An aspartate set just after a proline marks this site on a eukaryotic 6-phosphogluconolactonase, a surface of proline-rich loops bordered by short helices. Facing it is a helical minibinder of 94 residues. All the structures and binding effects described here are computed, and none has been measured.

Target: MPTVYSFANGDALSSGLNSFVEKVSREAIADHGYLSVAISGGSLPKILSKELAHNKNVDFSKWHMFWADERCVAHDDADSNFLEVKKSLLDHIPQIPKDNIHPIHEAYAKAKDADKAAEEYEDQLKRFFNNQLPSFDLMLLGMGPDGHCCSLFPGHPLLQEHSRWVAPIVDSPKPPPERITLTFPVVNNSKLVVFVTAGDGKKDMVQKIIEEPQHEFPCQRVKPTHGQVYWFIDAAAAAKLRKESCSDYKL

Starting binder: MDDDFDDDYDDDDMESAYELFRRARDEYIRTLFGPGPRRTQEEFRRRNRKMNAVVRALMRRGYSYREAGSEVYDMAFLSPEESERSFFELFGRR

Each mutant is made from the best design so far, the parent, and compared with it.

## Mutant 1

L32N, F33W, F44L and F77D alter four hydrophobic contacts. Leu32 touches the target's Asp146 and Pro154, Phe33 its Met205 and Lys208, Phe44 its Gly155, His156, Asp171 and Pro173, and Phe77 its Pro145 and Asp146. This form is predicted to grip far less tightly. No reliable pose emerges, though placing a carboxylate beside the target's Asp146 is one plausible liability.

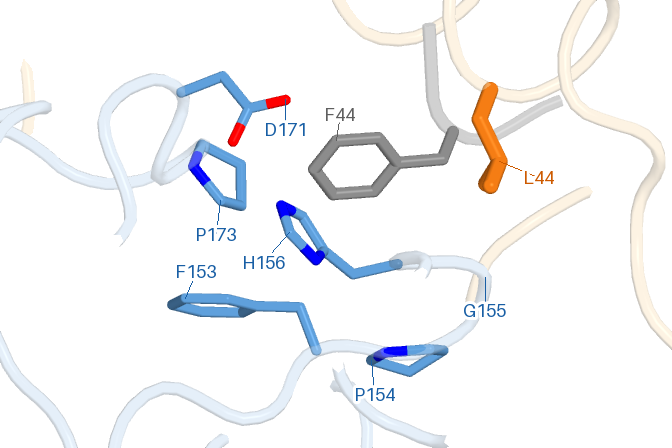
F44L near the target's Gly155, His156 and Pro173, with the mutant laid onto the parent's pose (old side chain gray, new orange, target blue). Here and below, any dashes link polar atoms that lie close in one sampled model; the text goes by what most predictions agree on, which may be fewer bonds.

## Mutant 2

N48Q lengthens a second-helix side chain that hydrogen-bonds to the target's Asp171 backbone and rests on Pro173. Built from the parent, this mutant is the stronger predicted binder and takes its place. Gln48 keeps only the Pro173 contact, but the pose shifts, letting the binder's Gln41 hydrogen-bond to Asp171 and Arg45 form a salt bridge with it. These gains may outweigh Phe33's lost contacts with the target's Met205 and Lys208.

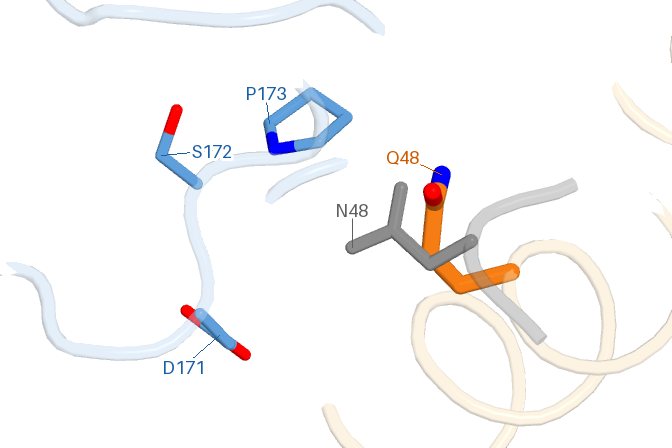
N48Q beside the target's Asp171, Ser172 and Pro173.

## Mutant 3

R38H, R39A, Q48Y and D74F come together. Arg38 has no steady contact, Arg39 lies near the target's like-charged Arg221, Gln48 rests on Pro173, and Asp74 touches Pro145 and pairs with Lys174. The set likely makes a much looser binder. Tyr48 and Phe74 retain the packing, but a phenyl ring cannot form the salt bridge, which may contribute.

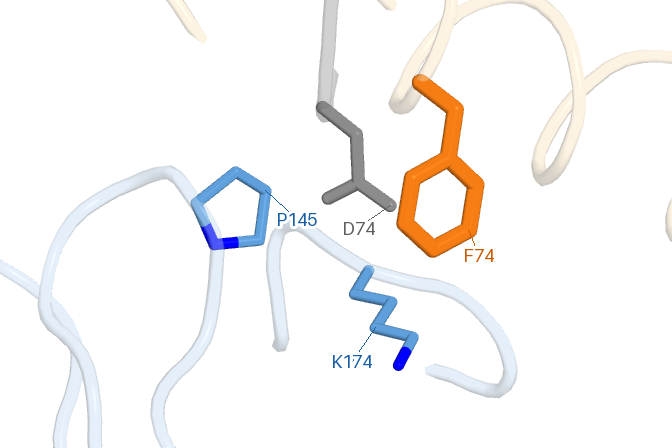
D74F beside the target's Pro145 and Lys174.

## Mutant 4

L32Y, Q41P, R45T and F77I replace Leu32 on the target's Pro154, Gln41 and Arg45 on its Asp171, and Phe77 on its Pro145 and Asp146. The modelled interaction is greatly weakened. Tyr32 and Ile77 still pack in a shifted pose, but both polar links to Asp171 disappear. Proline may also disturb the second helix.

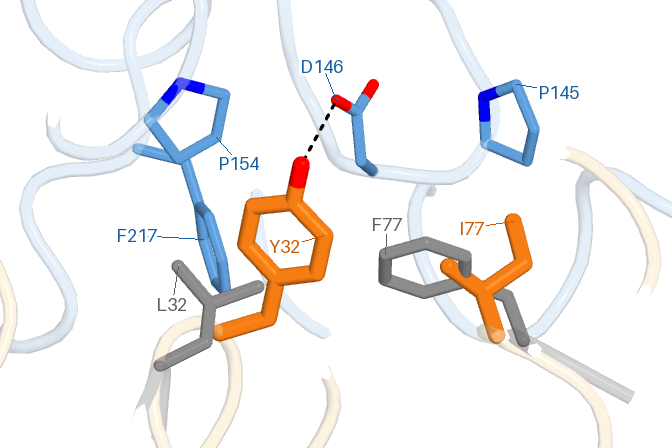
L32Y and F77I near the target's Pro145, Asp146 and Pro154, with the parent laid onto the new pose.

## Mutant 5

Q41R, R45L, Y73R and F77Y change the same Asp171 partners, Phe77, and Tyr73, which hydrogen-bonds to the target's Asp146 and packs against Phe153, Pro173 and Lys174. With these applied, predicted binding drops steeply. Arg41 takes over the salt bridge and Tyr77 keeps its packing, but Arg73 reaches only Pro173. Losing the tyrosine's broad fit is a reasonable suspect.

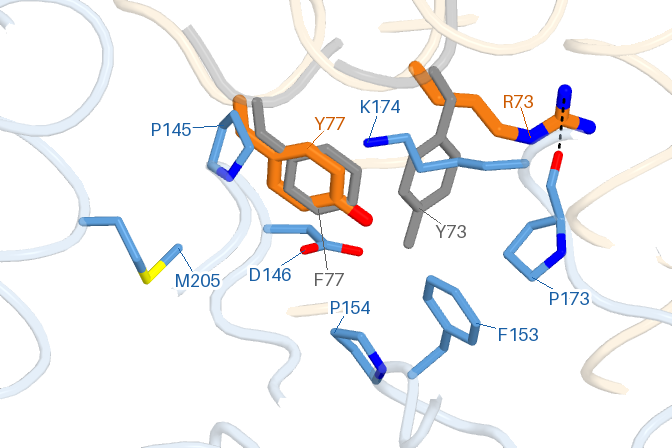
Y73R and F77Y among the target's Pro145, Asp146, Pro173 and Lys174.

## Mutant 6

Q41K, R45V, Y73H and D74Y replace residues bonded to the target's Asp171, Asp146 and Lys174. This form is expected to hold the target far more weakly. Lys41 lies on Pro157, Val45 has no steady partner, His73 touches only Lys174, and Tyr74 grazes Gly201. All four original polar links are gone, probably a cumulative cost.

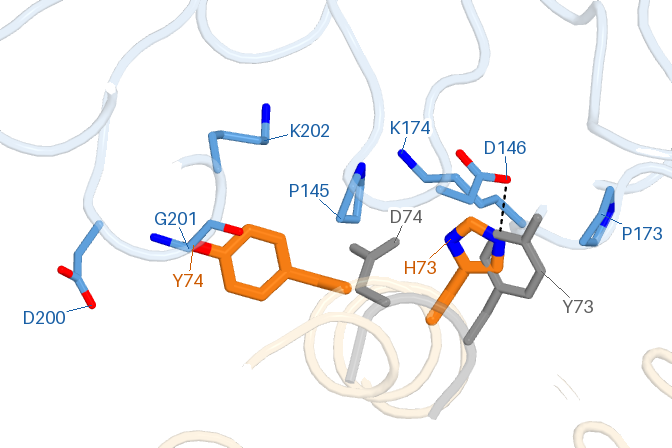
Y73H and D74Y near the target's Asp146, Lys174 and Gly201.

## Mutant 7

The mutations are E15P, Q41D, R47F and Q48N. Glu15 has no steady contact, Gln41 bonds to the target's Asp171, Arg47 brushes Gly155, and Gln48 rests on Pro173. The mutant is a much weaker binder than its parent in the prediction. Asp41 settles on Pro157, Asn48 scarcely reaches the target, and Arg45 loses its salt bridge. An added negative charge near Asp171 may be unwelcome.

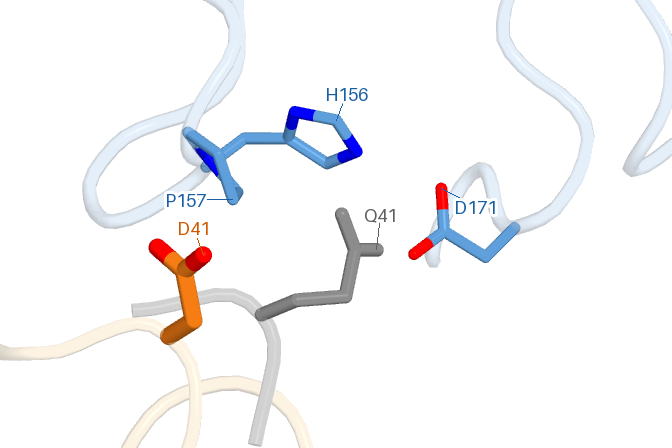
Q41D near the target's His156, Pro157 and Asp171.

## Mutant 8

R45A, R66K, S70A and D74G affect salt bridges from Arg45, Arg66 and Asp74 to the target's Asp171, Asp79 and Lys174, respectively, plus Ser70's glancing contact with Lys174 and Pro175. They likely loosen binding considerably. The pose is too uncertain to read, but alanine and glycine cannot supply the charge pairs they replace.

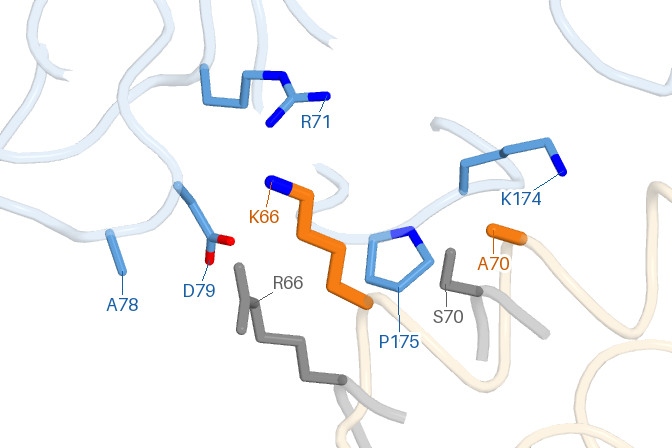
R66K and S70A near the target's Asp79, Lys174 and Pro175.

## Mutant 9

R39E reverses the loop charge near the target's Arg221. The computed interaction is severely weakened. Glu39 only skims Pro154 and Gly155, forming no salt bridge, while the binder's Gln41, Phe44 and Arg45 all lose Asp171. Apparently, reversing a repulsive charge need not help when the new side chain finds no partner.

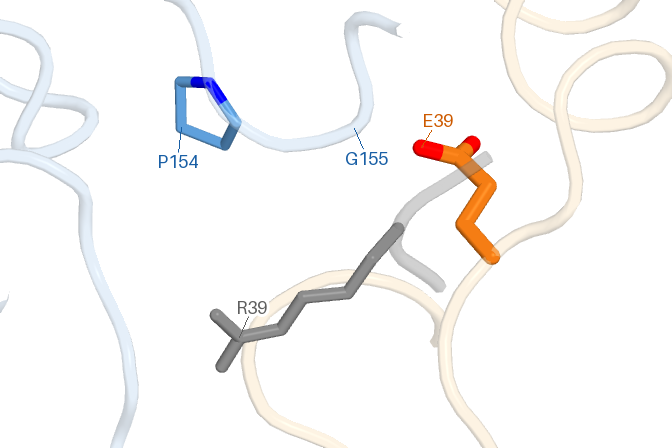
R39E near the target's Pro154 and Gly155, with the parent laid onto the new pose.

## Mutant 10

R38A, R39I, T40S and F88R change three loop residues and one in the fourth helix. Arg38 and Phe88 lack steady contacts, Arg39 sits near the target's Arg221, and Thr40 brushes Pro157. With these mutations predicted binding rises, and this becomes the parent.

In a shifted pose, Ala38 packs on the target's Glu216, Ile39 covers Pro154 and Gly155, and Leu32 gains Asp146, Met205 and Phe217. Ser40 only grazes Gly155, Arg88 makes no steady contact, and Gln41 gives up its bond to Asp171. Trading a repelled charge for nonpolar packing plausibly helps, although no single mutation can take the credit.

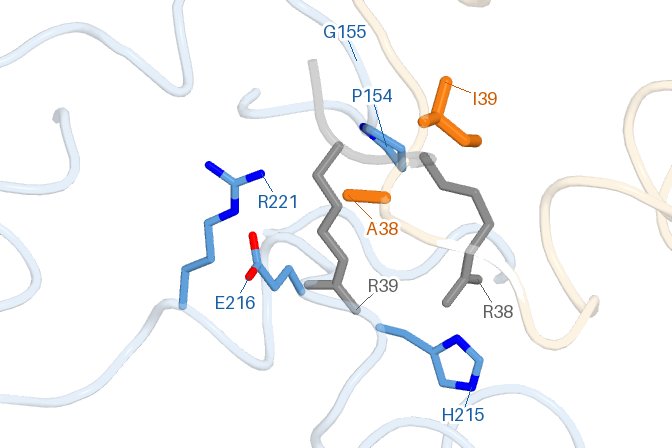
R39I and R38A near the target's Pro154, Gly155, Glu216 and Arg221, with the previous parent laid onto the new pose.

## Mutant 11

F77M replaces the third-helix ring lying on the target's Pro145 and Asp146. The methionine form is predicted to grip much less tightly. Met77 keeps only Pro145, and the binder's Leu32 loses Met205. A flexible chain may brace this surface less well than a flat ring.

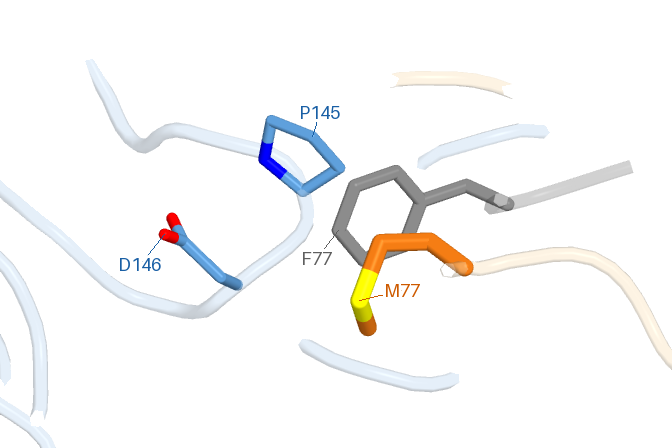
F77M beside the target's Pro145 and Asp146.

## Mutant 12

F77Q puts an amide in place of that same ring. This mutant is by far the weaker predicted binder. Gln77 touches both target residues, but the pose shifts and Leu32 leaves the target's Met205 and Phe217. Reaching the same neighbors seems insufficient without phenylalanine's rigid, nonpolar face.

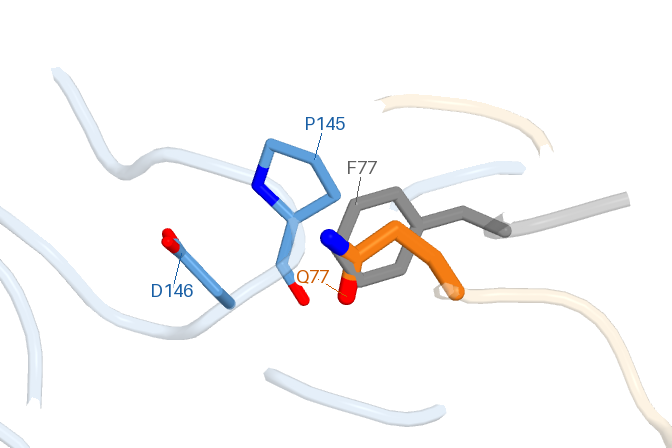
F77Q beside the target's Pro145 and Asp146.

## Mutant 13

L32F, A38S, R47A and Y65E are combined. Leu32 touches the target's Asp146, Met205 and Phe217, Ala38 its Glu216, and Tyr65 its Pro175 and Pro177; Arg47 has no steady contact. The result is likely a far looser binder. No trustworthy pose is found, so crowding at position 32 and lost proline packing at 65 remain conjectures.

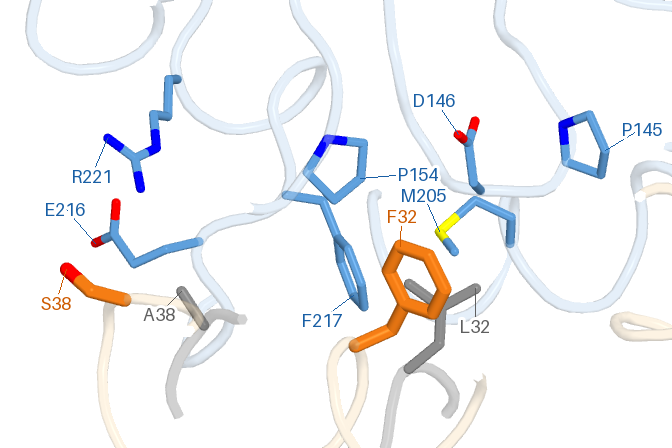
L32F and A38S near the target's Asp146, Met205, Glu216 and Phe217.

## Mutant 14

P35H changes a loop proline that just brushes the target's His215. The modelled interaction is greatly weakened. His35 barely reaches Glu216, and the pose moves, costing the binder's Phe33 its contact with Asp204 and its backbone hydrogen bond to Lys208. Proline's rigidity may help position the neighboring residues.

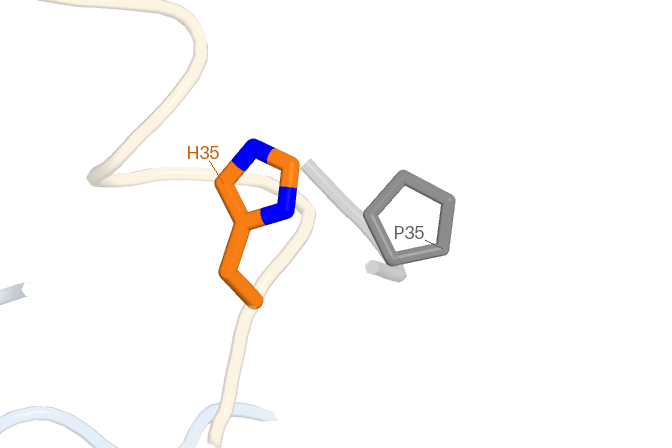
P35H, with the parent laid onto the new pose and no target residue close enough to draw.

## Mutant 15

R47A alone shortens a second-helix residue with no steady target contact. Once it is applied, predicted binding falls sharply. Ala47 has no steady contact either, yet the binder's Ile39 leaves the target's Pro154 and Gly155 for Phe217. Direct contacts do not explain the loss; the arginine may support the binder's own loop.

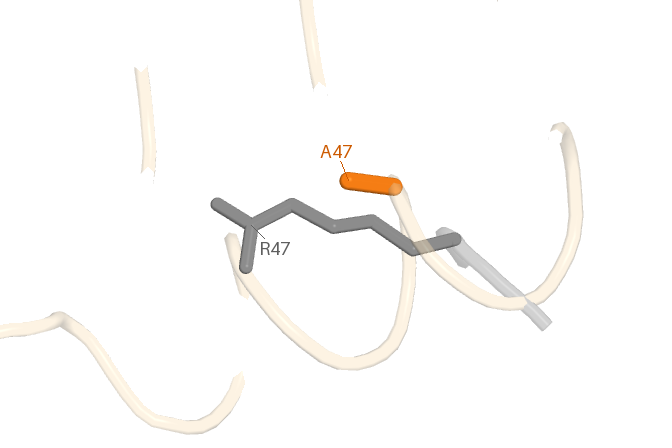
R47A, with no target residue close enough to draw.

## Mutant 16

R66F replaces the arginine that packs against the target's Asp79 and forms a salt bridge with it. This form is expected to grip far less tightly. Phe66 still touches Asp79 but cannot balance its charge, the likeliest cause. The binder's Phe33 also loses its backbone bond to Lys208.

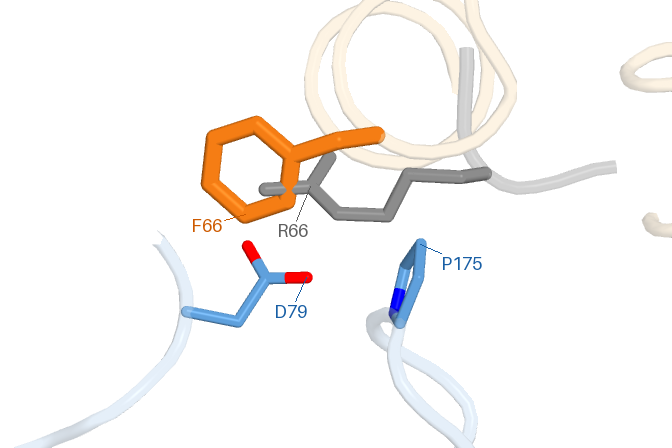
R66F near the target's Asp79 and Pro175.

## Mutant 17

The mutations are P35Y, Y65F, G69R and Y73H. Pro35 brushes the target's His215, Tyr65 covers Pro175 and Pro177, Gly69 grazes Pro175, and Tyr73 bonds to Asp146 while packing on Pro145, Pro173 and Lys174. The mutant is predicted to bind more weakly than the parent. His73 keeps the hydrogen bond and Arg69 packs on Pro173 and Pro175, but Phe65 barely touches the target and Leu32 loses its three partners as the pose shifts. The lost packing probably outweighs the gains.

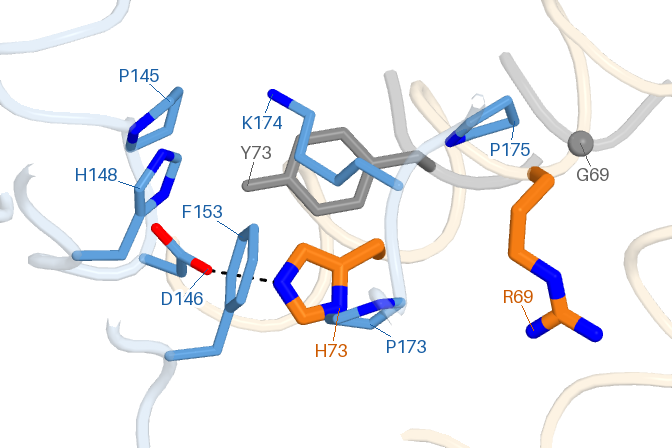
Y73H and G69R near the target's Asp146, Pro173, Lys174 and Pro175.

## What the target wants

The best design is mutant 10, which carries N48Q, R38A, R39I, T40S and F88R. It is predicted to bind better than the start, with a confidently modelled interface.

Final binder: MDDDFDDDYDDDDMESAYELFRRARDEYIRTLFGPGPAISQEEFRRRQRKMNAVVRALMRRGYSYREAGSEVYDMAFLSPEESERSFRELFGRR

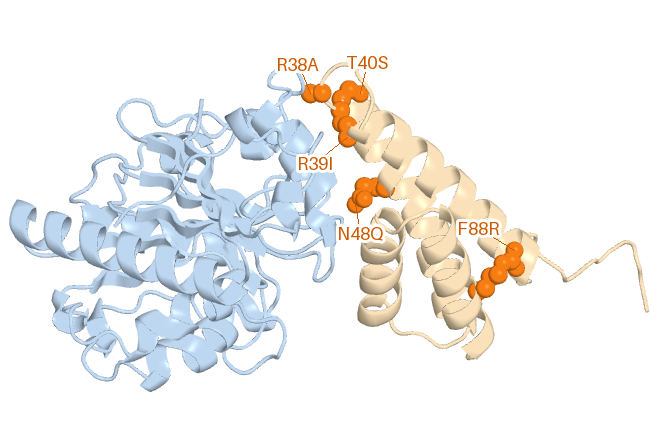
The final complex, with the target pale blue, the binder pale orange and side chains that differ from the start as orange spheres.

The predictions favor nonpolar surfaces against the target's prolines: Phe77 on Pro145, Tyr65 on Pro175 and Pro177, Phe44 on Pro173, and Ile39 on Pro154. The binder's Leu32 and Phe33 extend the packing to the target's Met205. Polar links complete the fit, with Arg66 pairing with the target's Asp79, Tyr73 bonding to Asp146, and Gln48, in the final pose, bonding to the Asp171 backbone.

Single mutations give the firmest support to phenylalanine at binder position 77, arginine at 66 and glutamine at 48; the other contact preferences rest on combined changes. The predictions argue against glutamate at 39, methionine or glutamine at 77, and a phenyl ring in place of the charge at 66. They also favor keeping the binder's Pro35 and Arg47, which hardly touch the target but may hold the contacting residues in place.